# Meeting a charged, greasy helix: antibody design against Transmembrane protein 256 homolog

The target is Transmembrane protein 256 homolog from Magnoliopsida. The chosen site poses a mixed chemical problem: basic and acidic side chains sit close together, with leucine, threonine and tyrosine between them. A binder has to answer each charge with its opposite while still covering the greasy parts.

Target sequence: MDPRLWHKVAALSALGLGSYGAHGFKPKNPSYKEVWHTASLYHLVHTAALLAAPITSRPNIFGGLLTTGIVTFSGTCYAVAYLEDRTYSRLAPIGGFAFIGAWASLLF

Starting antibody, heavy and light variable domains: VH: EVQLQESGPSLVKPSQTLSLTCSVTGDSVEFFPWSWIRKFPGNKLEYMGYILLFGYTDYHPSLKSRISITRDTSKNQYYLQLNSVTTEDTATYYCARTASGYWGQGTSVTVSS VL: DIVLTQSPATLSVTPGDSVSLSCRASQSVSDDLHWYQQKSHESPRLLIKYATTLLSGIPSRFSGSGSGTDFTLSINSVETEDFGMYFCQQVHSEARTFGGGTKLEIK

Predicted complex (target, then binder):
């Protein structure tokens, strides 16, 4: 997939899922609206960071790790909220390490 | 409709490995957390562990050294292996989708010489 | 290890009575507690997840409350189909410990 397409897919999905969270998401336990909001926040913030990938020294590593972090961290949080099943949160550290790796790659 | 069915031996000798199969229909073993639970004589339940997306597993701390939960997505099955069994592992073993109402009927396993 | 203590061990009631079953954790489990029902010759059935959330298909006469260390399963107007064993399970730690159970039986 073209790296420029990653930004567009990430941005459109972040806006769509954020809009769904605000207007369509009706969980049995209302606390899951906050989990969805956290997922959307991290999704959007790291999508914005992904715009900088082309100007970094290692665009494919930085962009790839950010994308992995978005999918595994925000995707995990969306799954927890939608299914109201916290078992999936066991996958969140994978996304956290991918984010750390992405930012660390700027040092080397 | 989601259905789970346990299968495997009803008798295992001490020090051997207990191997059980859970056959799943109506859902993919790839996506949801799939667990093993056992019920000892005297109505005591023990959660053994689960397998989740990407092959992530999590086990009861007392079983970590001898338990393995695996799956085969092409057969839509997941498996329990419990090594070095003793008579204290005699129980009814259940497979279940974690945090759901979907359980197998259970299979009785006796560990005896 | 987190120990869950269920009380009473046995509760004898007449259909139509309302009852409460207790589950006490040895340390805080936040709201990471599930309630199960197991009738004779059947597999356990999840009734309530995360202390208060009733599963789809479970009658509204069941409800859960509590957090931290003290949890209650309430059954408003017990029906004949409700008799059996009830277990709590904490999912706060890796052990995901079950309580010893409460037997709900006909008086």
């Amino acid at each position: 997939m073209d790296p420029r397409l990653w930004h567009k897919v990430a941005a459109l999905s972040a806006l769509g899922l954020g809009s769904y969270g605000a207007h369509g998401f009706k969980p049995k336990n209302p606390s899951y609206k906050e989990v969805w909001h956290t997922a959307s926040l991290y999704h959007l913030v790291h999508t914005a960071a992904l715009l900088a990938a082309p100007i970094t020294s290692r665009p494919n590593i930085f962009g790839g790790l950010l994308t992995t972090g978005i999918v595994t961290f925000s995707g995990t949080c969306y799954a927890v909220a939608y299914l109201e099943d916290r078992t999936y949160s066991r996958l969140a550290p994978i996304g956290g390490f991918a984010f750390i790796g992405a930012w660390a790659s700027l040092l080397f | 409709e989601v259905q789970l069915q346990e299968s495997g031996p009803s008798l295992v000798k001490p020090s051997q490995t207990l191997s059980l199969t859970c056959s799943v229909t109506g859902d993919s073993v790839e996506f949801f957390p799939w667990s093993w639970i056992r019920k000892f004589p005297g109505n005591k339940l023990e959660y053994m562990g689960y397998i989740l997306l990407f092959g992530y597993t999590d086990y009861h701390p007392s079983l970590k050294s001898r338990i393995s939960i695996t799956r085969d997505t092409s057969k839509n099955q997941y498996y329990l292996q419990l090594n070095s069994v003793t008579t204290e592992d005699t129980a009814t073993y259940y497979c279940a989708r974690t945090a759901s109402g979907y359980w197998g009927q259970g299979t009785s396993v006796t560990v005896s010489s | 290890d987190i120990v869950l203590t269920q009380s009473p061990a046995t509760l004898s009631v007449t259909p139509g009575d309302s009852v409460s079953l207790s589950c006490r954790a040895s340390q805080s489990v936040s709201d990471d507690l599930h309630w199960y029902q197991q009738k004779s010759h059947e597999s356990p059935r999840l009734l309530i997840k995360y202390a208060t959330t009733l599963l789809s298909g479970i009658p509204s006469r069941f409800s859960g409350s509590g957090s931290g260390t003290d949890f209650t399963l309430s059954i408003n107007s017990v029906e004949t189909e409700d008799f059996g064993m009830y277990f709590c399970q904490q999912v706060h730690s890796e052990a995901r410990t079950f309580g010893g159970g409460t037997k709900l039986e006909i008086k």

Residues are numbered sequentially along each chain shown, not by an antibody scheme. Everything below, structures and outcomes alike, was computed rather than measured, so whether any of these designs really binds is unknown.

In the starting model, the heavy chain covered target Thr87, Tyr88 and Leu91, and its Asp58 formed a salt bridge with target Arg90. The light chain held target Arg86 through Asp31, Asp32 and Tyr50, and reached target Lys28 through its second CDR loop. Each step below changed the running best, which was replaced only when a variant was predicted to be better.

## Heavy-chain L53V

Leu53, in CDR-H2, packed against target Leu91. The mutation kept a greasy side chain but shortened it.

For the L53V variant, we expected binding to be on par with the running best's, which stayed in place. Val53 only grazed Leu91. The lost contact was probably a small part of a greasy patch that neighboring residues also covered.

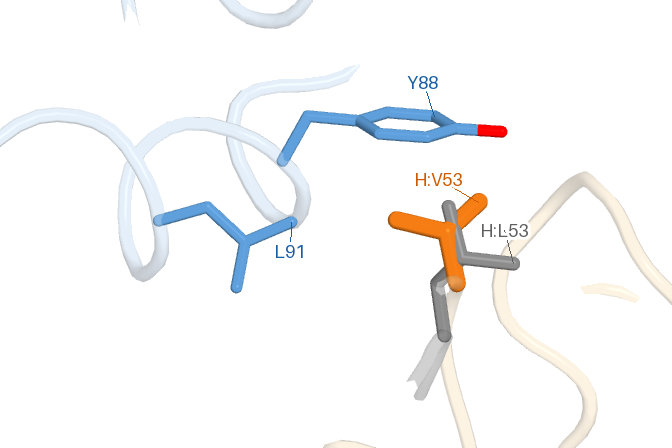
Heavy-chain L53V near target Tyr88 and Leu91, with the old side chain in gray, the new one in orange and target residues in blue. In every panel, a dashed line is a polar contact in that particular model; the text follows the consensus of the predictions, so the two can differ.

## Light-chain Y50R with T53S

Both residues lie in CDR-L2. The Tyr50 side chain hydrogen-bonded to the backbone of target Arg86 and packed against that residue, while Thr53 packed against target Lys28.

Predicted binding of the target by this binder after Y50R and T53S deteriorated sharply, and the pair was dropped. Neither new residue could be placed reliably against the target. Arginine brings positive charge towards Arg86, a likely source of repulsion, but this step alone could not separate the two mutations.

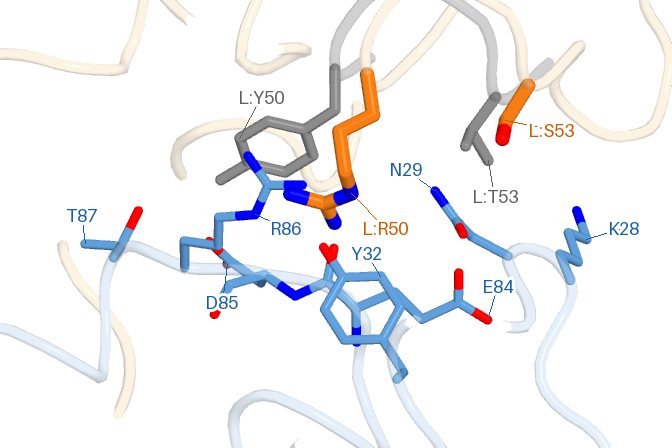
Light-chain Y50R and T53S laid onto the earlier design's pose, near target Lys28, Asn29, Tyr32, Glu84, Asp85, Arg86 and Thr87.

## Light-chain Y50K

This step changed Tyr50 alone, again starting from the tyrosine that bonded to the Arg86 backbone and packed on that residue.

Once Y50K was introduced, the predicted interaction between binder and target weakened greatly, so Tyr50 was kept. Lys50 had no dependable position at the interface. With no second mutation to share the blame, the result suggests that a positive charge is a poor replacement for tyrosine beside Arg86.

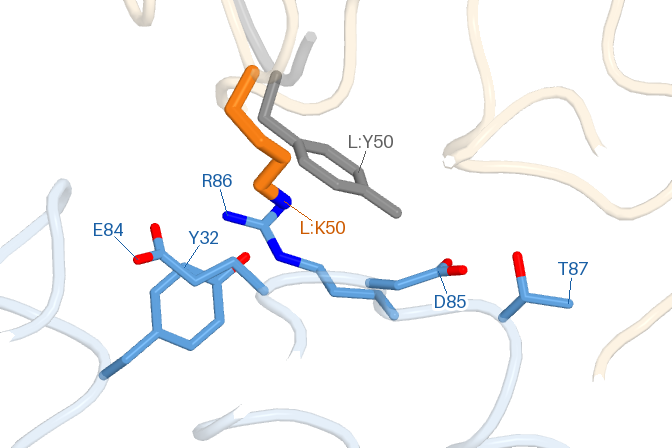
Light-chain Y50K laid onto the earlier design's pose, near target Tyr32, Glu84, Asp85, Arg86 and Thr87.

## Heavy-chain F31W with light-chain R96N

Phe31, in CDR-H1, made a hydrogen bond to target Tyr88 through its own backbone. Arg96, in CDR-L3, made only slight contact with target Thr87.

The predicted binding call for F31W with R96N was unchanged relative to the running best, and neither mutation was carried forward. Trp31 kept the backbone hydrogen bond, while Asn96 had no lasting contact. Because a backbone bond does not depend directly on side-chain identity, the tolerance at position 31 is plausible.

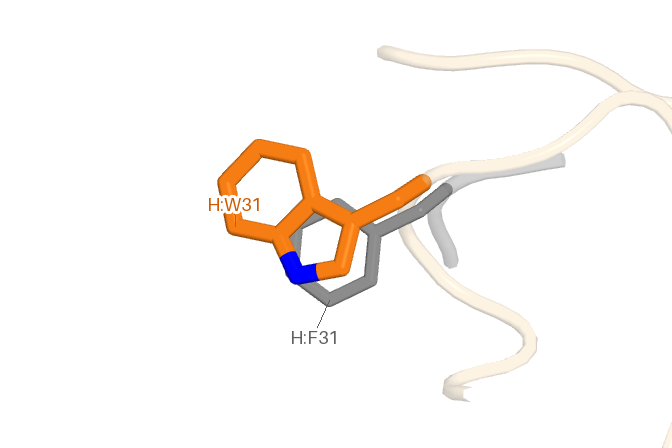
Heavy-chain F31W, with no target residue close enough to be drawn.

## Light-chain D31E

Asp31, in CDR-L1, formed a salt bridge with target Arg86. Glutamate keeps the negative charge on a longer side chain.

Applied to the running best, D31E was predicted to disfavor binding, a plain loss, and Asp31 stayed. The model gave no trustworthy placement for Glu31. Since the charge was conserved, the extra length is the likelier problem.

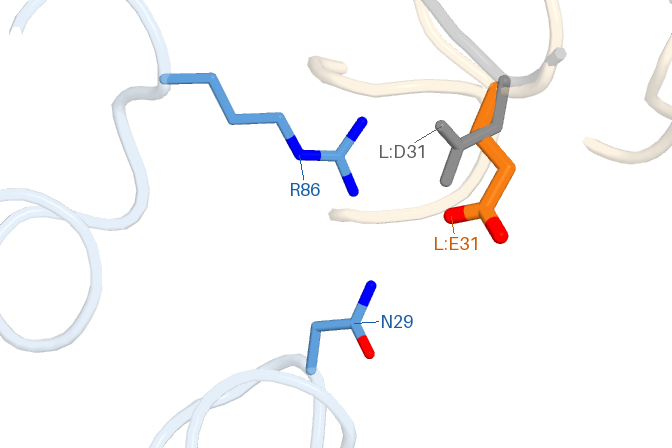
Light-chain D31E near target Asn29 and Arg86.

## Heavy-chain T98R with light-chain K49Y

Thr98, in CDR-H3, lightly touched target Asp85 and Thr87. Lys49, a framework residue, used its side chain to hydrogen-bond to the backbone of target Leu83 and Glu84, and also packed against Glu84.

For the T98R and K49Y variant, we expected binding to be far weaker than the running best's, and it was set aside. Neither replacement settled into a reliable pose. Removing a lysine beside an acidic residue probably hurt, but the share due to T98R is unknown.

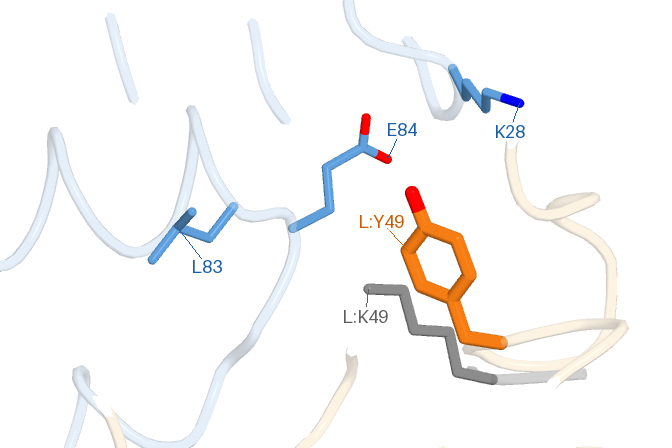
Light-chain K49Y near target Lys28, Leu83 and Glu84.

## Light-chain H92K

His92, in CDR-L3, had no steady contact with the target, so this mutation placed a positive charge at a quiet position.

Predicted binding of the target by this binder after H92K remained comparable, and the running best was retained. Lys92 just brushed target Arg90, and heavy-chain Leu52 gained packing on target Thr87. Two like charges have little to offer each other, which may be why the new contact brought no benefit.

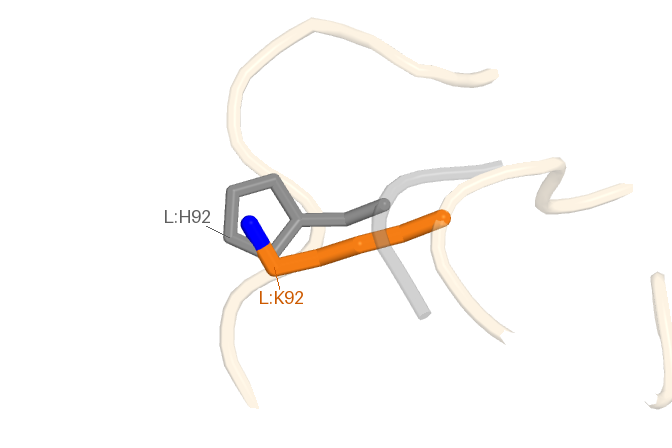
Light-chain H92K, with no target residue close enough to be drawn.

## Heavy-chain F32V

Phe32, in CDR-H1, made slight contact with target Tyr88. Valine is greasy too, but smaller and not aromatic.

Once F32V was introduced, the predicted interaction between binder and target weakened greatly, and Phe32 was kept. Val32 had no well-defined pose. The light starting contact does not explain so large a loss, although valine's smaller size may have left a gap.

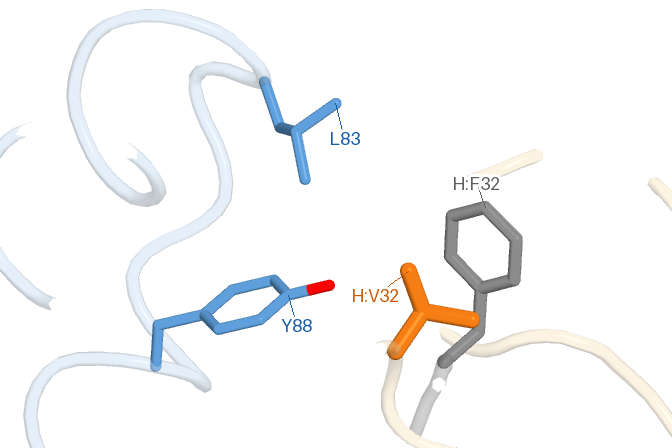
Heavy-chain F32V near target Leu83 and Tyr88.

## Heavy-chain A99T with light-chain L54F

Ala99, in CDR-H3, packed against target Asp85. Leu54, in CDR-L2, hydrogen-bonded to target Lys28 through its backbone.

The predicted binding call for A99T with L54F was improved relative to the running best, and both mutations were carried forward. Thr99 still packed on Asp85 and added a hydrogen bond to it. Phe54 kept the backbone bond to Lys28, and heavy-chain Phe31 now packed on target Tyr88. Threonine's hydroxyl group suits an acidic partner, but the gain cannot be divided between the two mutations.

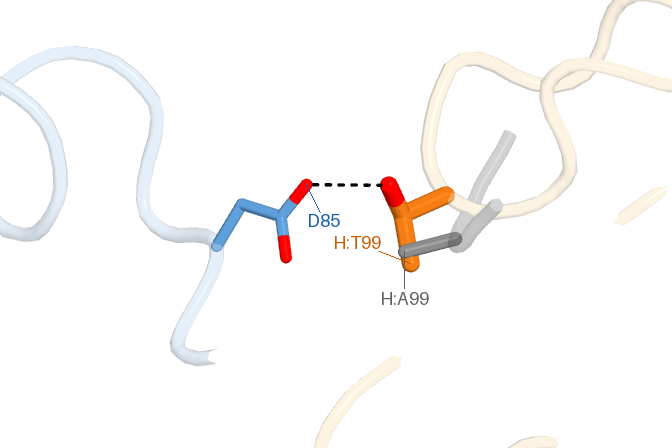
Heavy-chain A99T near target Asp85.

## Heavy-chain P33G

Pro33, in CDR-H1, packed against target Thr87 and Tyr88. Glycine removes that side chain entirely.

Applied to the running best, P33G was predicted to favor binding, and it became part of the new running best. Gly33 made a backbone hydrogen bond to Tyr88. Elsewhere, heavy-chain Leu53 packed on Tyr88, heavy-chain Thr98 packed on Thr87, and light-chain Tyr50 hydrogen-bonded to target Asp85, while Phe31 lost its packing on Tyr88. The smaller residue may have let its neighbors settle closer.

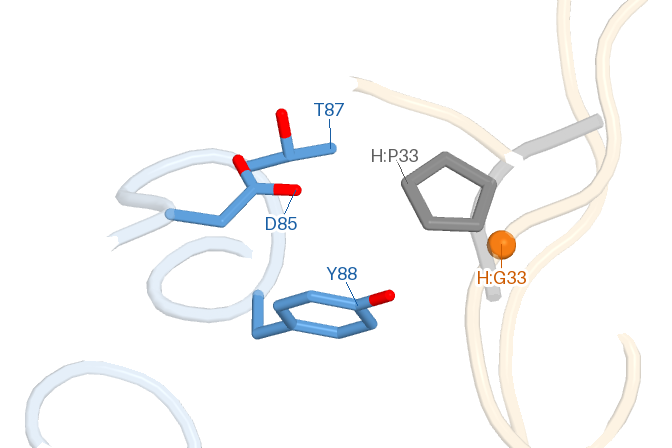
Heavy-chain P33G near target Asp85, Thr87 and Tyr88.

## Heavy-chain F32L

In the new running best, Phe32 packed against target Leu83. Leucine is another greasy residue, without the ring.

For the F32L variant, we expected binding to be on par with the running best's, so Phe32 remained. Leu32 also packed on Leu83, although heavy-chain Leu53 lost its packing on Tyr88. A sizeable greasy side chain appears to be enough here, even without aromaticity.

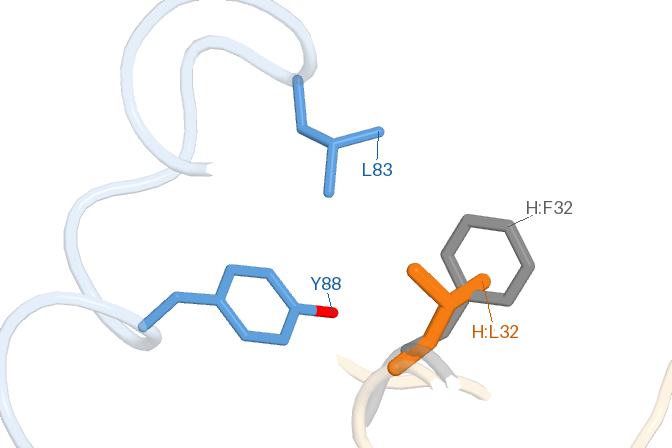
Heavy-chain F32L near target Leu83 and Tyr88.

## Heavy-chain Y56Q

Tyr56, in CDR-H2, hydrogen-bonded to target Arg90 and packed against both Arg90 and Leu91.

Predicted binding of the target by this binder after Y56Q deteriorated, and the mutation was not kept. Gln56 packed only on Leu91, and heavy-chain Leu52 no longer packed on Thr87. Glutamine is polar but lacks the broad aromatic ring, which likely cost it the contact with Arg90.

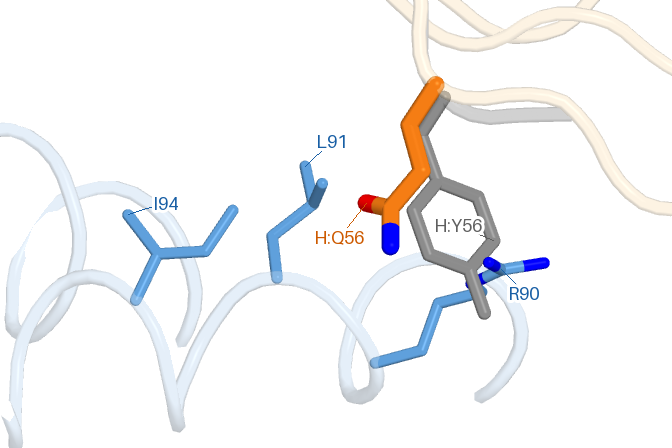
Heavy-chain Y56Q near target Arg90, Leu91 and Ile94.

## Heavy-chain Y50L

Tyr50 of the heavy chain, also in CDR-H2, packed against target Thr87. Leucine is greasy but lacks the ring and hydroxyl group.

Once Y50L was introduced, the predicted interaction between binder and target persisted essentially unaltered, and the running best kept its tyrosine. Leu50 made only a slight contact with Thr87. The position seems to tolerate an uncharged replacement even when some packing is lost.

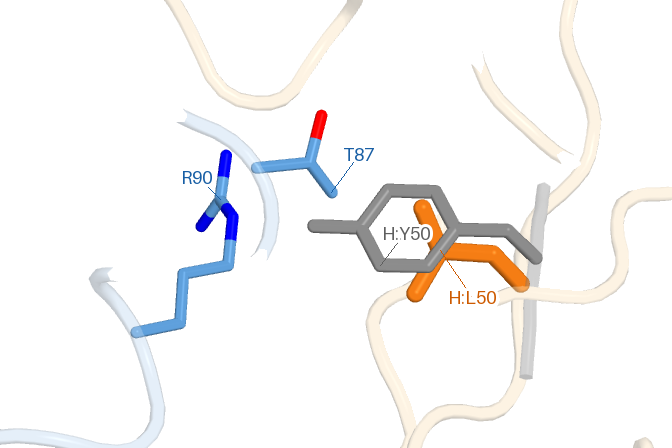
Heavy-chain Y50L near target Thr87 and Arg90.

## Heavy-chain F32H with light-chain L55N

Phe32 packed on target Leu83, while light-chain Leu55, in CDR-L2, lightly touched target Lys28. Both mutations made their positions more polar.

The predicted binding call for F32H with L55N was weakened relative to the running best, and both were discarded. His32 still packed on Leu83 and Asn55 still grazed Lys28, but heavy-chain Phe54 lost its packing on target Leu91. Histidine's polarity may suit Leu83 less well, though the two mutations cannot be untangled.

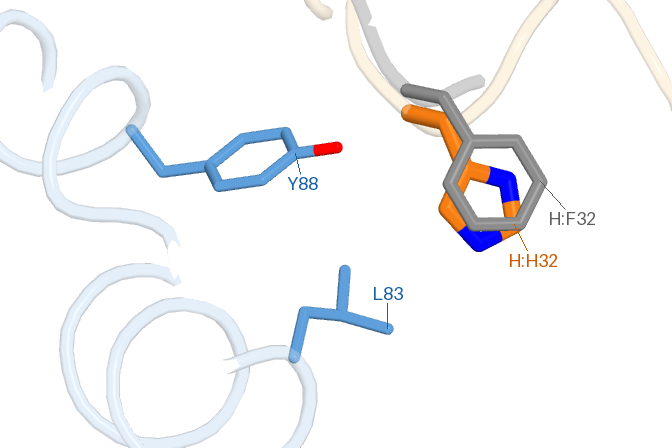
Heavy-chain F32H near target Leu83 and Tyr88.

## Light-chain D31W with Y50H

Asp31 held target Arg86 in a salt bridge. The Tyr50 side chain hydrogen-bonded to target Asp85 and to the backbone of Arg86, and packed on both residues.

Applied to the running best, D31W with Y50H was predicted to disfavor binding strongly, and the original pair stayed. Trp31 found no lasting contact, and His50 made only faint ones with Tyr32, Glu84, Asp85 and Arg86. Losing the negative charge opposite Arg86 probably contributed, but the damage cannot be apportioned.

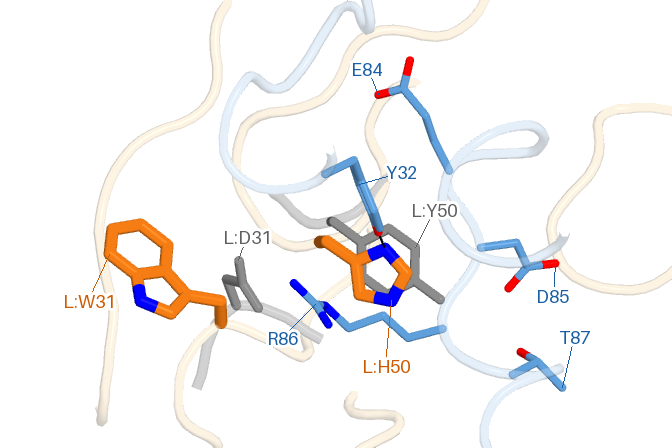
Light-chain Y50H and D31W near target Tyr32, Glu84, Asp85, Arg86 and Thr87.

## Heavy-chain Y50K

This step returned to heavy-chain Tyr50 and its packing on target Thr87, now substituting a long, positively charged side chain.

For the Y50K variant, we expected binding to be far weaker than the running best's, so tyrosine was retained. Lys50 could not be placed with any assurance. As uncharged leucine was tolerated here, the positive charge is the likely culprit, with target Arg90 nearby.

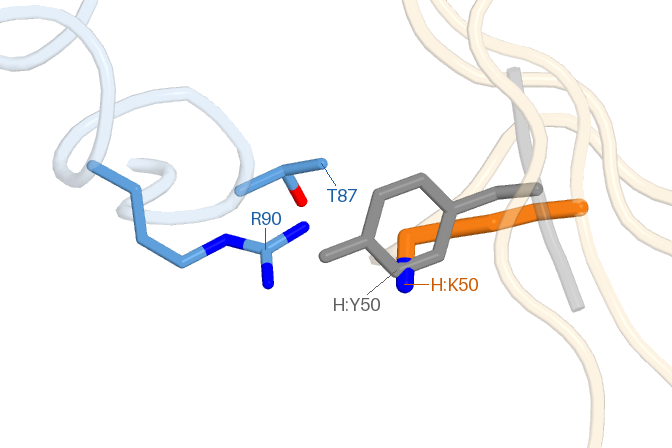
Heavy-chain Y50K near target Thr87 and Arg90.

## Heavy-chain L53P

Leu53 now packed against both target Tyr88 and Leu91. Proline is smaller and more rigid, but still nonpolar.

Predicted binding of the target by this binder after L53P improved, and the mutation was carried forward. Pro53 packed on the same two residues, so the contacts do not explain the gain. Proline's rigidity may have helped the loop, but that is only a possibility.

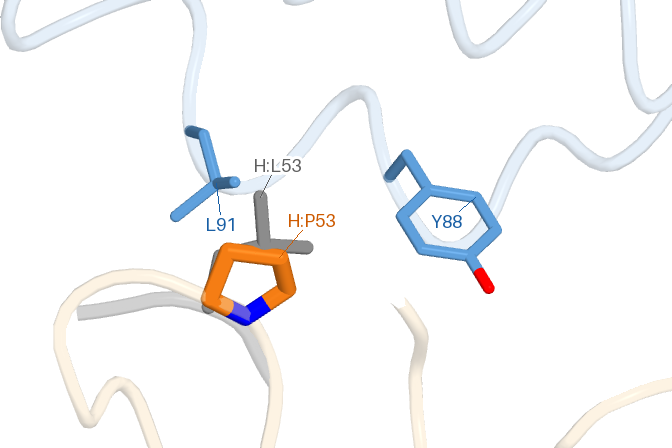
Heavy-chain L53P near target Tyr88 and Leu91.

## Heavy-chain F32P with light-chain D31F

Phe32 packed on target Leu83, and light-chain Asp31 formed its salt bridge with target Arg86. The mutations replaced one with proline and the other with an uncharged aromatic residue.

Once F32P and D31F were introduced, the predicted interaction between binder and target weakened greatly, and neither was accepted. Both new residues lacked a credible pose. The loss of Asp31's charge opposite Arg86 is a likely contributor, but the effect of F32P cannot be isolated.

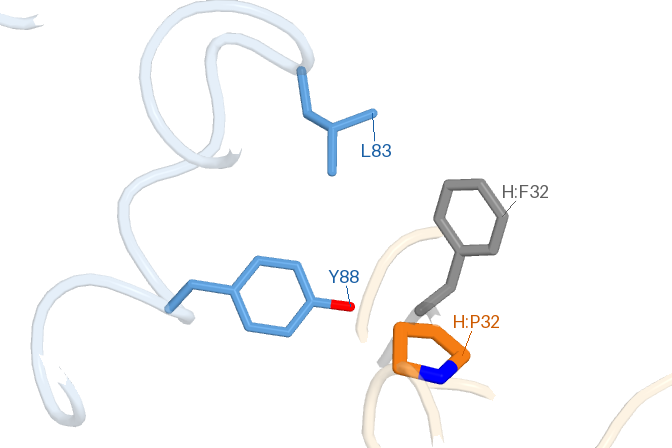
Heavy-chain F32P near target Leu83 and Tyr88.

## The resulting design

The overall best was the running best after heavy-chain L53P. It combined that mutation with heavy-chain P33G and A99T and light-chain L54F, and was predicted to be far better than the starting design. Confidence in its modelled interface was moderate.

Final antibody, heavy and light variable domains: VH: EVQLQESGPSLVKPSQTLSLTCSVTGDSVEFFGWSWIRKFPGNKLEYMGYILPFGYTDYHPSLKSRISITRDTSKNQYYLQLNSVTTEDTATYYCARTTSGYWGQGTSVTVSS VL: DIVLTQSPATLSVTPGDSVSLSCRASQSVSDDLHWYQQKSHESPRLLIKYATTFLSGIPSRFSGSGSGTDFTLSINSVETEDFGMYFCQQVHSEARTFGGGTKLEIK

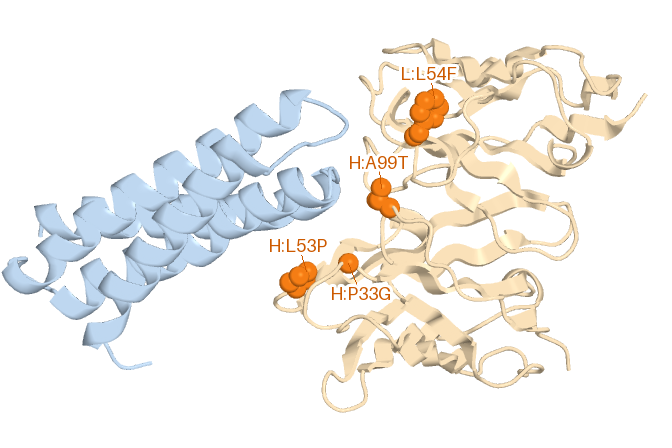
The whole final complex, with the target in pale blue, the binder in pale orange and the side chains that differ from the start as orange spheres.

## What this target wants from a binder

The predictions favor a light chain that puts negative charge opposite target Arg86. Asp31 and Asp32 both filled that role. At position 31, even glutamate was predicted to be worse, and the aromatic replacements failed in company with other mutations. Light-chain Tyr50 also looked hard to replace: lysine failed alone, while arginine and histidine failed in pairs. Lys49 is worth keeping for its contacts with Leu83 and Glu84, though its only test was shared with T98R.

On the heavy chain, the predictions favor an aromatic residue at position 56, against Arg90 and Leu91, and a large greasy one at position 32, against Leu83. Leucine matched phenylalanine there, while valine fell far short in an earlier background. Position 50 tolerated leucine but not lysine. Asp58 kept its salt bridge with Arg90 throughout the accepted designs, but was never tested.

Glycine at position 33 and proline at position 53 were each favored on their own. Threonine at position 99 offers a fitting partner for Asp85, but its benefit remains tied to light-chain L54F. Above all, the predictions advise against adding positive charge beside Arg86 or Arg90, and against giving up the acidic residues that face them.